Interviewer: This site on a CopY family transcriptional regulator from an unclassified Streptomyces mixes exposed methionine and threonine side chains with many arginines. How does an antibody Fv cover such a surface while satisfying its polar and charged groups?

The target is: MADRTTGGAGHSRRRGRGALEAEMLGALRQASTPATVGWVQERLGGDLAYTTVMTILTRLHAKGAVVRERVGQSFQWTLISRGAP

The starting Fv is: VH: EVQLQESGPSLVKPSQTLSLTCSVTGDSITNNFWSWIRKFPGNKLEYMGYITYDGYTVYHPSLKSRISITRDTSKNQHYLQLSSVTTEDTATYYCANFIGEYWGEGTLVTVSA VL: DIVLTQSPATLSVTPGDSVSLSCRASQSDDIDIHWYQQKSHESPRLLIKYDDQLASGIPSRFSGSGSGTDFTLSINSVETEDFGMYFCQQDYYDIFTFGGGTKLEIK

Designer: We can explore that through substitutions, numbering each chain sequentially. All structures and binding outcomes here are computed predictions, and experiments might show something different.

Interviewer: Is heavy tyrosine 56 to arginine an improvement or a regression over the starting design?

Designer: A predicted improvement, and it becomes the running best. The tyrosine lies against target Tyr50, Thr51 and Met54, while arginine keeps only Tyr50. The binder shifts, bringing light Tyr50 against target Arg59 but separating heavy Val58 from target Thr51. The benefit may come from that repositioning, since the local contacts alone don't explain it.

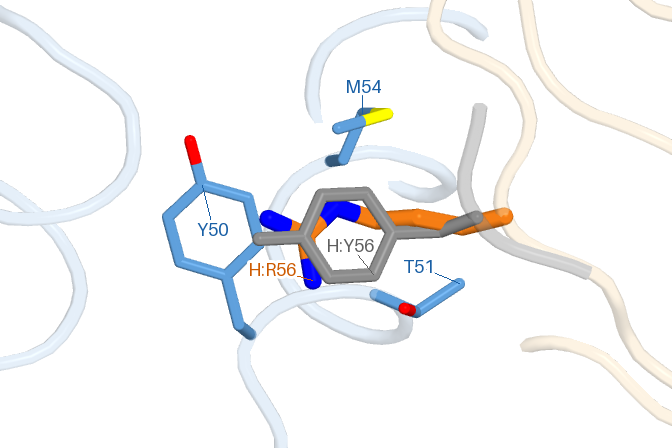
Heavy tyrosine 56 (gray) to arginine (orange), with target Tyr50, Thr51 and Met54 (blue). These views use one predicted model apiece and draw its polar contacts as dashes; the text goes by what most predictions agree on, which may be fewer bonds.

Interviewer: Does the heavy tyrosine 53 to phenylalanine mutant bind less well than the running best?

Designer: Yes, less well in the prediction. Both rings rest against target Met54, Phe75 and Trp77. Only the hydroxyl is removed, which suggests that it matters, though these contacts don't show why.

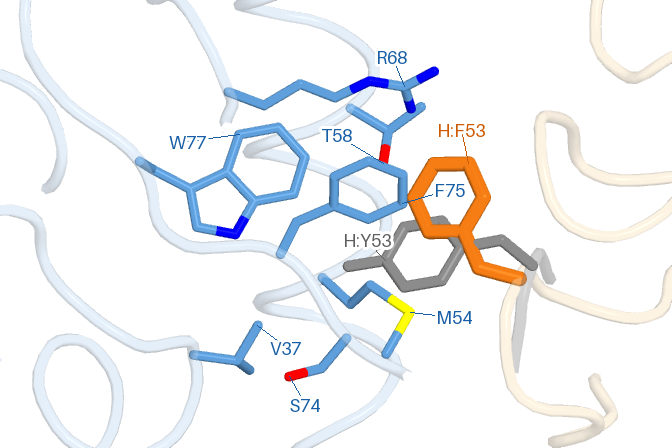
Heavy tyrosine 53 to phenylalanine, with target Met54, Thr58, Arg68, Phe75 and Trp77.

Interviewer: How does light tyrosine 93 to leucine compare in affinity?

Designer: It is predicted to match the running best closely, so tyrosine stays. Leucine gives up contact with target Leu20 but keeps the hydrogen bond to target Arg59, which comes from the binder's backbone and needs no ring. As the pose adjusts, light Asp94 meets target Thr55, perhaps compensating.

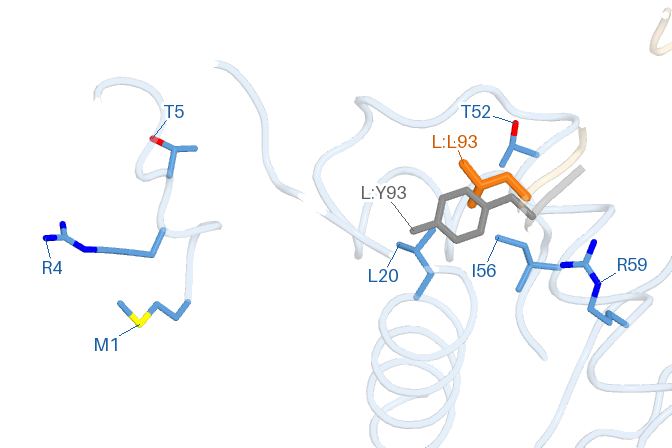
Light tyrosine 93 to leucine, with target Leu20, Thr52, Ile56 and Arg59.

Interviewer: Would heavy tyrosine 53 to isoleucine, heavy arginine 56 to tyrosine and light tyrosine 92 to leucine be worth keeping together?

Designer: No, predicted binding declines sharply. Both heavy positions keep their target partners, and light Leu92 grazes target Arg17 where tyrosine has no stable contact. The binder moves, however, and light Tyr50 leaves target Arg59. Undoing the helpful arginine plausibly contributes, but the effects are entangled.

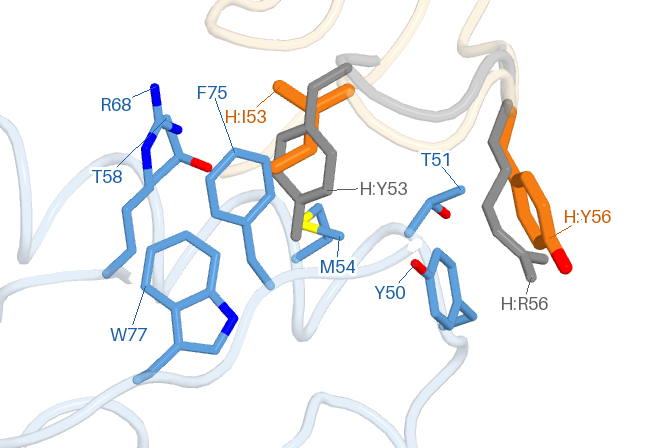
Heavy tyrosine 53 to isoleucine and arginine 56 to tyrosine, with target Tyr50, Met54, Phe75 and Trp77.

Interviewer: What is the impact of heavy phenylalanine 33 to methionine, heavy arginine 56 to valine and light aspartate 94 to threonine?

Designer: Computed binding strength decreases greatly. Heavy Phe33 spans target Met54, Thr55 and Thr58, whereas methionine reaches only Thr58. Heavy Val56 touches target Tyr50 and Thr51, and light Thr94 trades a hydrogen bond with target Thr52 for packing against Thr55. A flat ring may cover this helix better than a flexible chain, though that substitution isn't isolated.

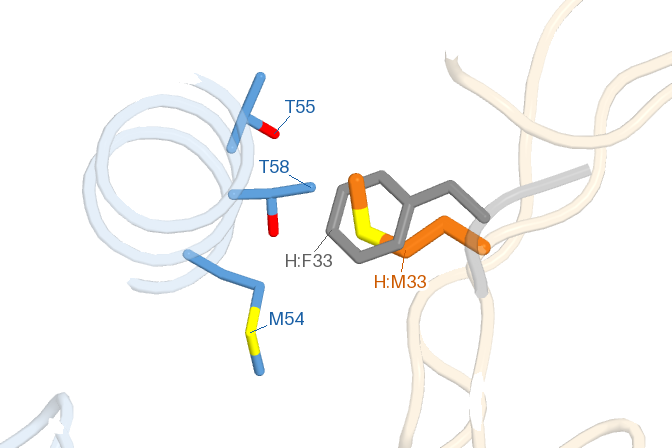
Heavy phenylalanine 33 to methionine, with target Met54, Thr55 and Thr58.

Interviewer: Take heavy phenylalanine 33 to leucine, light aspartate 51 to tyrosine and light tyrosine 93 to serine. Improvement or regression?

Designer: A predicted regression. Heavy Leu33 loses target Thr55, and heavy Tyr50 loses its hydrogen bond to that threonine. Light Ser93 holds neither target Leu20 nor Arg59, while light position 51, previously free, only brushes the target's amino terminus. The smaller side chains at 33 and 93 probably leave the site less well covered.

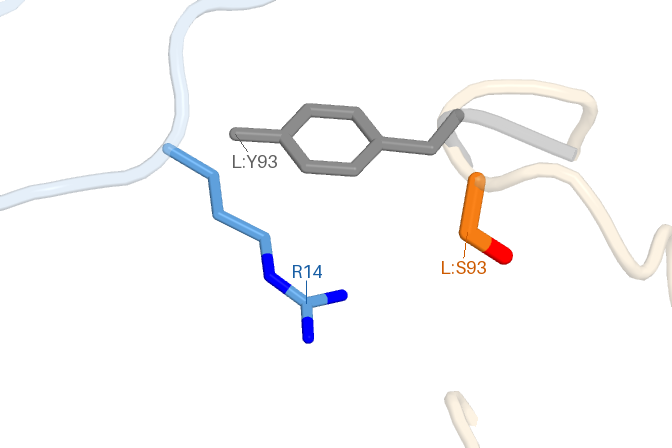
Light tyrosine 93 to serine, with target Arg14 and the old binder laid onto the new pose.

Interviewer: Does a mutant with heavy phenylalanine 33 to tryptophan, light serine 28 to glycine and light tyrosine 93 to tryptophan bind less well?

Designer: Yes, far less well, as modelled. Heavy Trp33 loses target Thr58, and light Trp93 exchanges target Leu20 and Arg59 for Arg15 and Thr52. Light position 28 has no lasting contact either way. Heavy Tyr53 also parts from target Trp77, so the larger rings may be pushing the binder out of place.

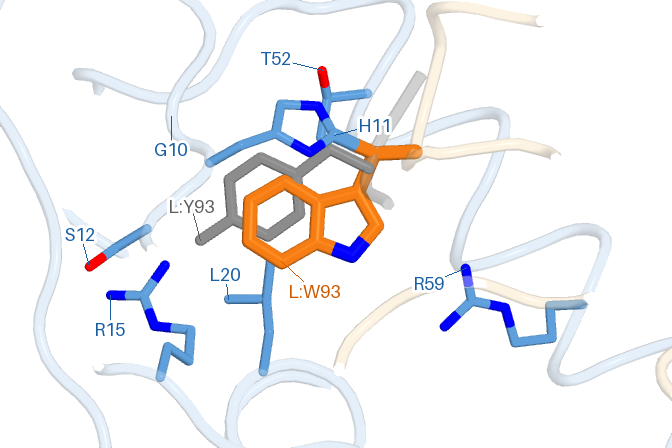
Light tyrosine 93 to tryptophan, with target Arg15, Leu20, Thr52 and Arg59.

Interviewer: How does light tyrosine 93 to methionine compare with the running best?

Designer: Its predicted affinity is about the same, and it isn't carried forward. Methionine preserves the contact with target Leu20 and the backbone hydrogen bond to Arg59, and adds target Thr52. Like leucine, it suggests that a nonaromatic hydrophobic side chain suffices here.

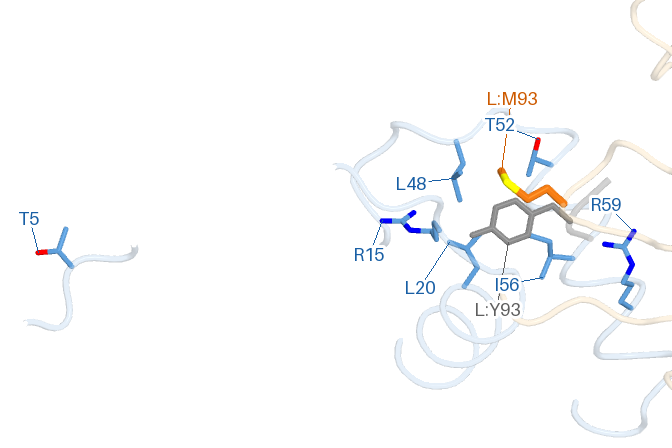
Light tyrosine 93 to methionine, with target Leu20, Thr52 and Arg59.

Interviewer: Would heavy isoleucine 99 to glutamate, light aspartate 32 to asparagine and light aspartate 94 to threonine be worth adopting?

Designer: Yes, predicted binding improves, and all three join the running best. Light Asp32 pairs with target Lys63 but sits near the negative target Glu21. Neutral asparagine still hydrogen bonds to the lysine, plausibly without that repulsion. Light Thr94 replaces a hydrogen bond to target Thr52 with packing against Thr52 and Thr55, and heavy Glu99 just reaches target Ala62, where isoleucine makes no steady contact.

In the shifted pose, light Asp51 and the light Ile31 backbone engage target Arg17, and light Asp30 bonds to the backbone of target Leu20. No single substitution can take the credit.

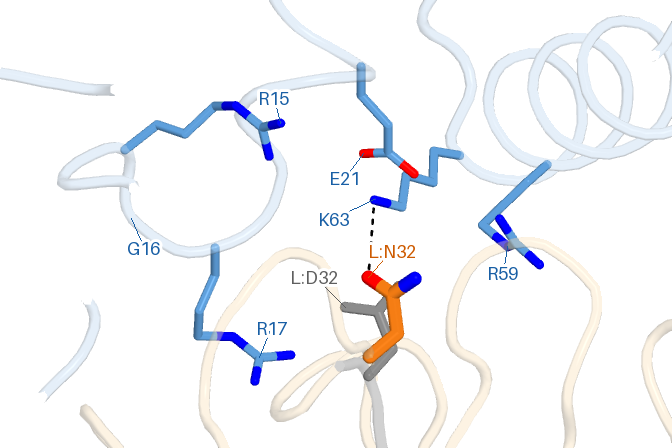
Light aspartate 32 to asparagine, with target Arg17, Glu21, Arg59 and Lys63.

Interviewer: Identify the impact of light aspartate 91 to glutamate, tyrosine 93 to leucine and phenylalanine 96 to isoleucine.

Designer: Modelled binding strength falls steeply. Light Glu91 retains the salt bridge to target Arg59, and light position 96 still skims that arginine. Light Leu93, though, makes only glancing contacts, and the new hydrogen bonds from light Asp30 and Ile31 disappear. Leucine alone is tolerated in the earlier design, so its companions or the changed setting may be responsible.

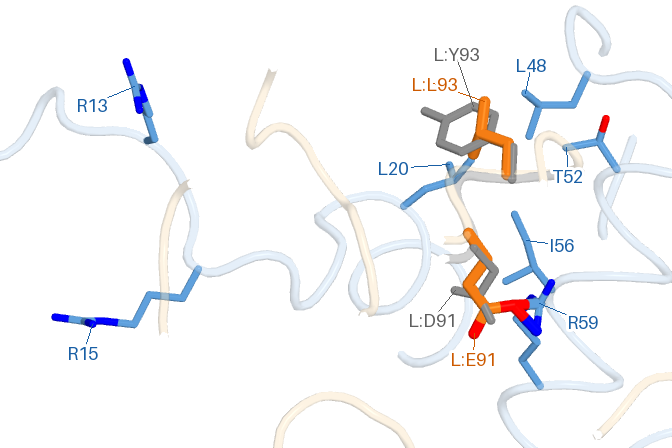
Light tyrosine 93 to leucine and aspartate 91 to glutamate, with target Leu20, Thr52, Ile56 and Arg59.

Interviewer: Is light aspartate 51 to tryptophan an improvement or a regression?

Designer: A large predicted regression. The salt bridge to target Arg17 gives way to simple packing, the binder shifts, and light Asp30 loses hydrogen bonds to the backbone of target Gly18 and Leu20. The charge pair probably helps hold this stretch of the target against the light chain.

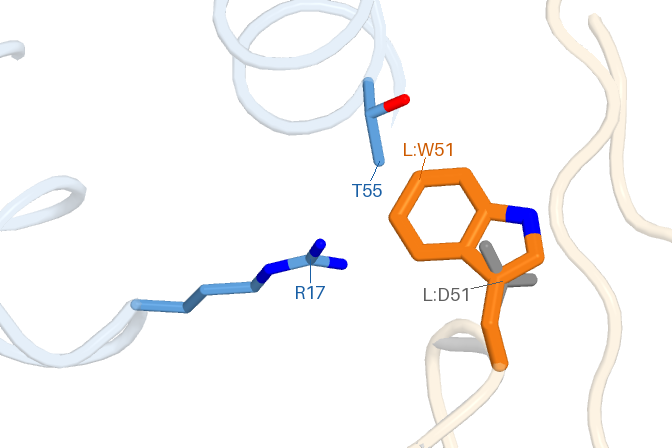
Light aspartate 51 to tryptophan, with target Arg17 and Thr55 and the old binder laid onto the new pose.

Interviewer: Is binding weaker with heavy arginine 56 to tyrosine, light aspartate 29 to tyrosine and light asparagine 32 to glycine?

Designer: Yes, it is predicted to be much weaker. Heavy Tyr56 adds contact with target Thr51, but light Tyr29 abandons a salt bridge with target Arg14 to lie against Arg15 and Gly16. Light Gly32 has no side chain to bond with target Lys63. The added packing apparently cannot replace those polar links, although the reversal at heavy 56 may also cost something.

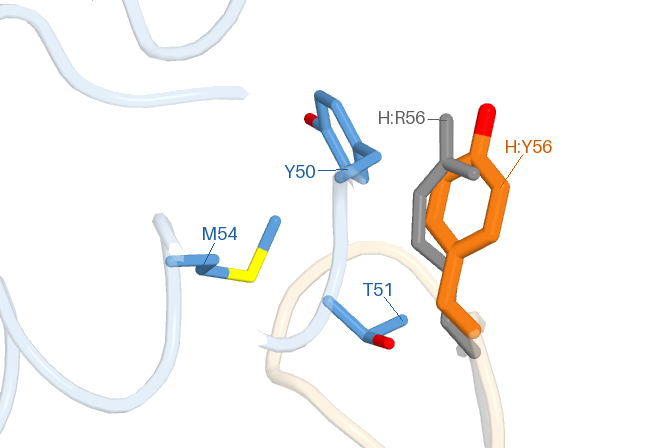
Heavy arginine 56 to tyrosine, with target Tyr50, Thr51 and Met54.

Interviewer: How does light serine 28 to glycine compare on its own?

Designer: It closely matches the running best in computed affinity, so serine stays. Either residue only grazes target Arg17, which fits a peripheral position. Light Tyr93 loses contact with target Thr52 at no evident cost.

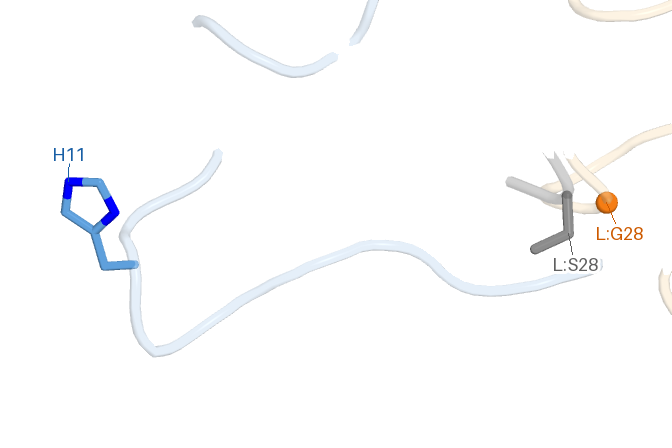
Light serine 28 to glycine, with target His11.

Interviewer: Would light aspartate 30 to glutamate, tyrosine 92 to tryptophan and tyrosine 93 to isoleucine be worth keeping?

Designer: No, expected binding declines. Light Asp30 hydrogen bonds to the backbone of target Gly18, Ala19 and Leu20 at the start of a helix, where exposed amide groups suit a carboxylate. The longer glutamate misses Leu20. Light Ile93 loses packing against target Leu20 and Thr52, light position 92 remains marginal, and the salt bridge from light Asp51 to target Arg17 breaks. Any of these losses could contribute.

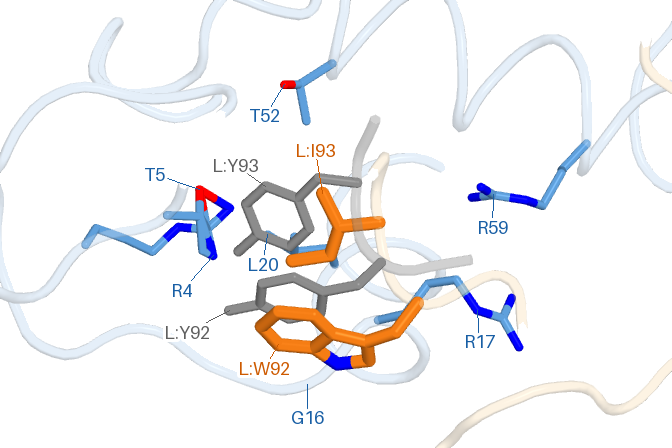
Light tyrosine 93 to isoleucine and tyrosine 92 to tryptophan, with target Arg17, Leu20, Thr52 and Arg59.

Interviewer: What do heavy valine 58 to tryptophan, light serine 28 to alanine and light tyrosine 50 to lysine do to binding?

Designer: Predicted strength drops greatly, and the mutant has no reliable modelled placement, so its contacts are unknown. In the running best, the valine and serine hardly reach the target, while light Tyr50 rests on target Arg59, Ala62 and Lys63. Lysine there might be repelled, but that is conjecture.

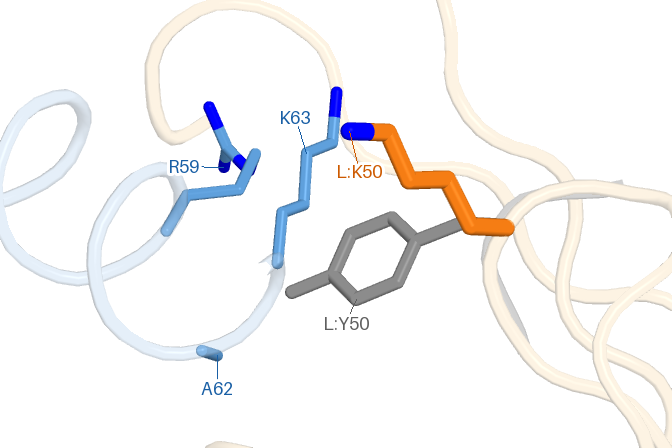
Light tyrosine 50 to lysine, with target Arg59, Ala62 and Lys63 and the mutant laid onto the earlier design's pose.

Interviewer: Consider light isoleucine 31 to proline, tyrosine 93 to phenylalanine and phenylalanine 96 to methionine. Improvement or regression?

Designer: A large regression in the prediction. Light Pro31 loses the backbone hydrogen bond to target Arg17, perhaps because proline constrains the loop. Light Phe93 keeps target Leu20 and Arg59, and light position 96 remains at the fringe of that arginine. The disturbance extends to heavy Phe33 and Tyr50, which both lose packing against target Thr55.

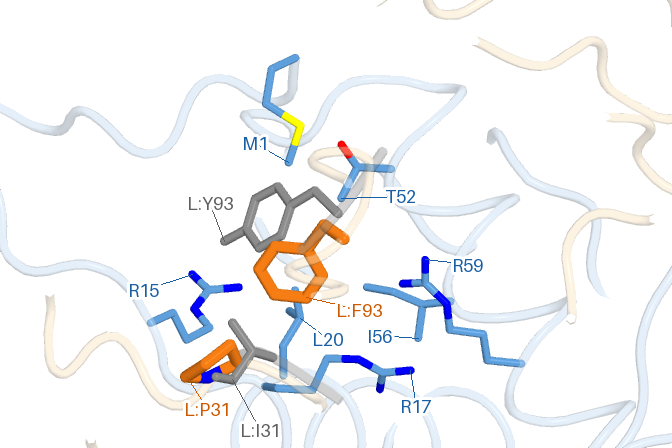
Light tyrosine 93 to phenylalanine and isoleucine 31 to proline, with target Arg17, Leu20, Ile56 and Arg59.

Interviewer: Which design is best overall?

Designer: The one carrying heavy tyrosine 56 to arginine, heavy isoleucine 99 to glutamate, light aspartate 32 to asparagine and light aspartate 94 to threonine. It is predicted to bind far better than the start, with a confidently modelled interface.

Its sequence is: VH: EVQLQESGPSLVKPSQTLSLTCSVTGDSITNNFWSWIRKFPGNKLEYMGYITYDGRTVYHPSLKSRISITRDTSKNQHYLQLSSVTTEDTATYYCANFEGEYWGEGTLVTVSA VL: DIVLTQSPATLSVTPGDSVSLSCRASQSDDINIHWYQQKSHESPRLLIKYDDQLASGIPSRFSGSGSGTDFTLSINSVETEDFGMYFCQQDYYTIFTFGGGTKLEIK

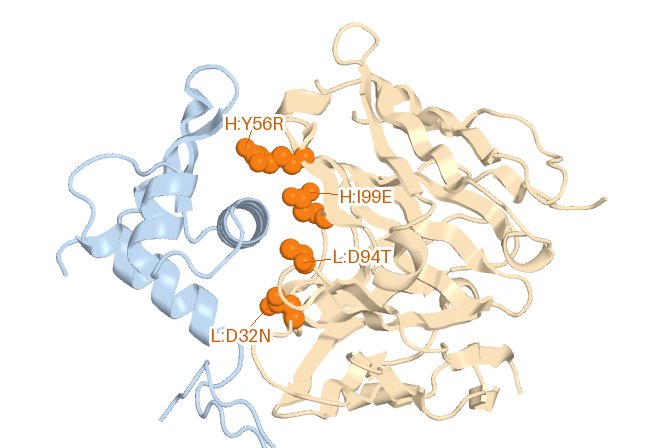
The whole final complex, with the target pale blue, the binder pale orange and side chains that differ from the start as orange spheres.

Interviewer: What does this target want from a binder?

Designer: The predictions favor aromatic cover over the target helix bearing Met54, Thr55 and Thr58, supplied by heavy Phe33, Tyr50 and Tyr53, with the hydroxyl of Tyr53 retained. Nearby, they prefer arginine to tyrosine at heavy 56.

On the light chain, they favor precisely placed acids: Asp29, Asp51 and Asp91 facing target Arg14, Arg17 and Arg59, and Asp30 at the exposed helix backbone. Light Tyr50 covers target Arg59 and Lys63, and light 93 accepts tyrosine, methionine or leucine, at least in the earlier setting. Neutral light Asn32 and Thr94 are favored as a group with heavy Glu99.

The predictions argue against trading salt bridges for aromatic bulk. More tentatively, because those substitutions come in combinations, they discourage resizing heavy Phe33, placing an acid beside target Glu21, and introducing lysine at light 50 or proline at light 31.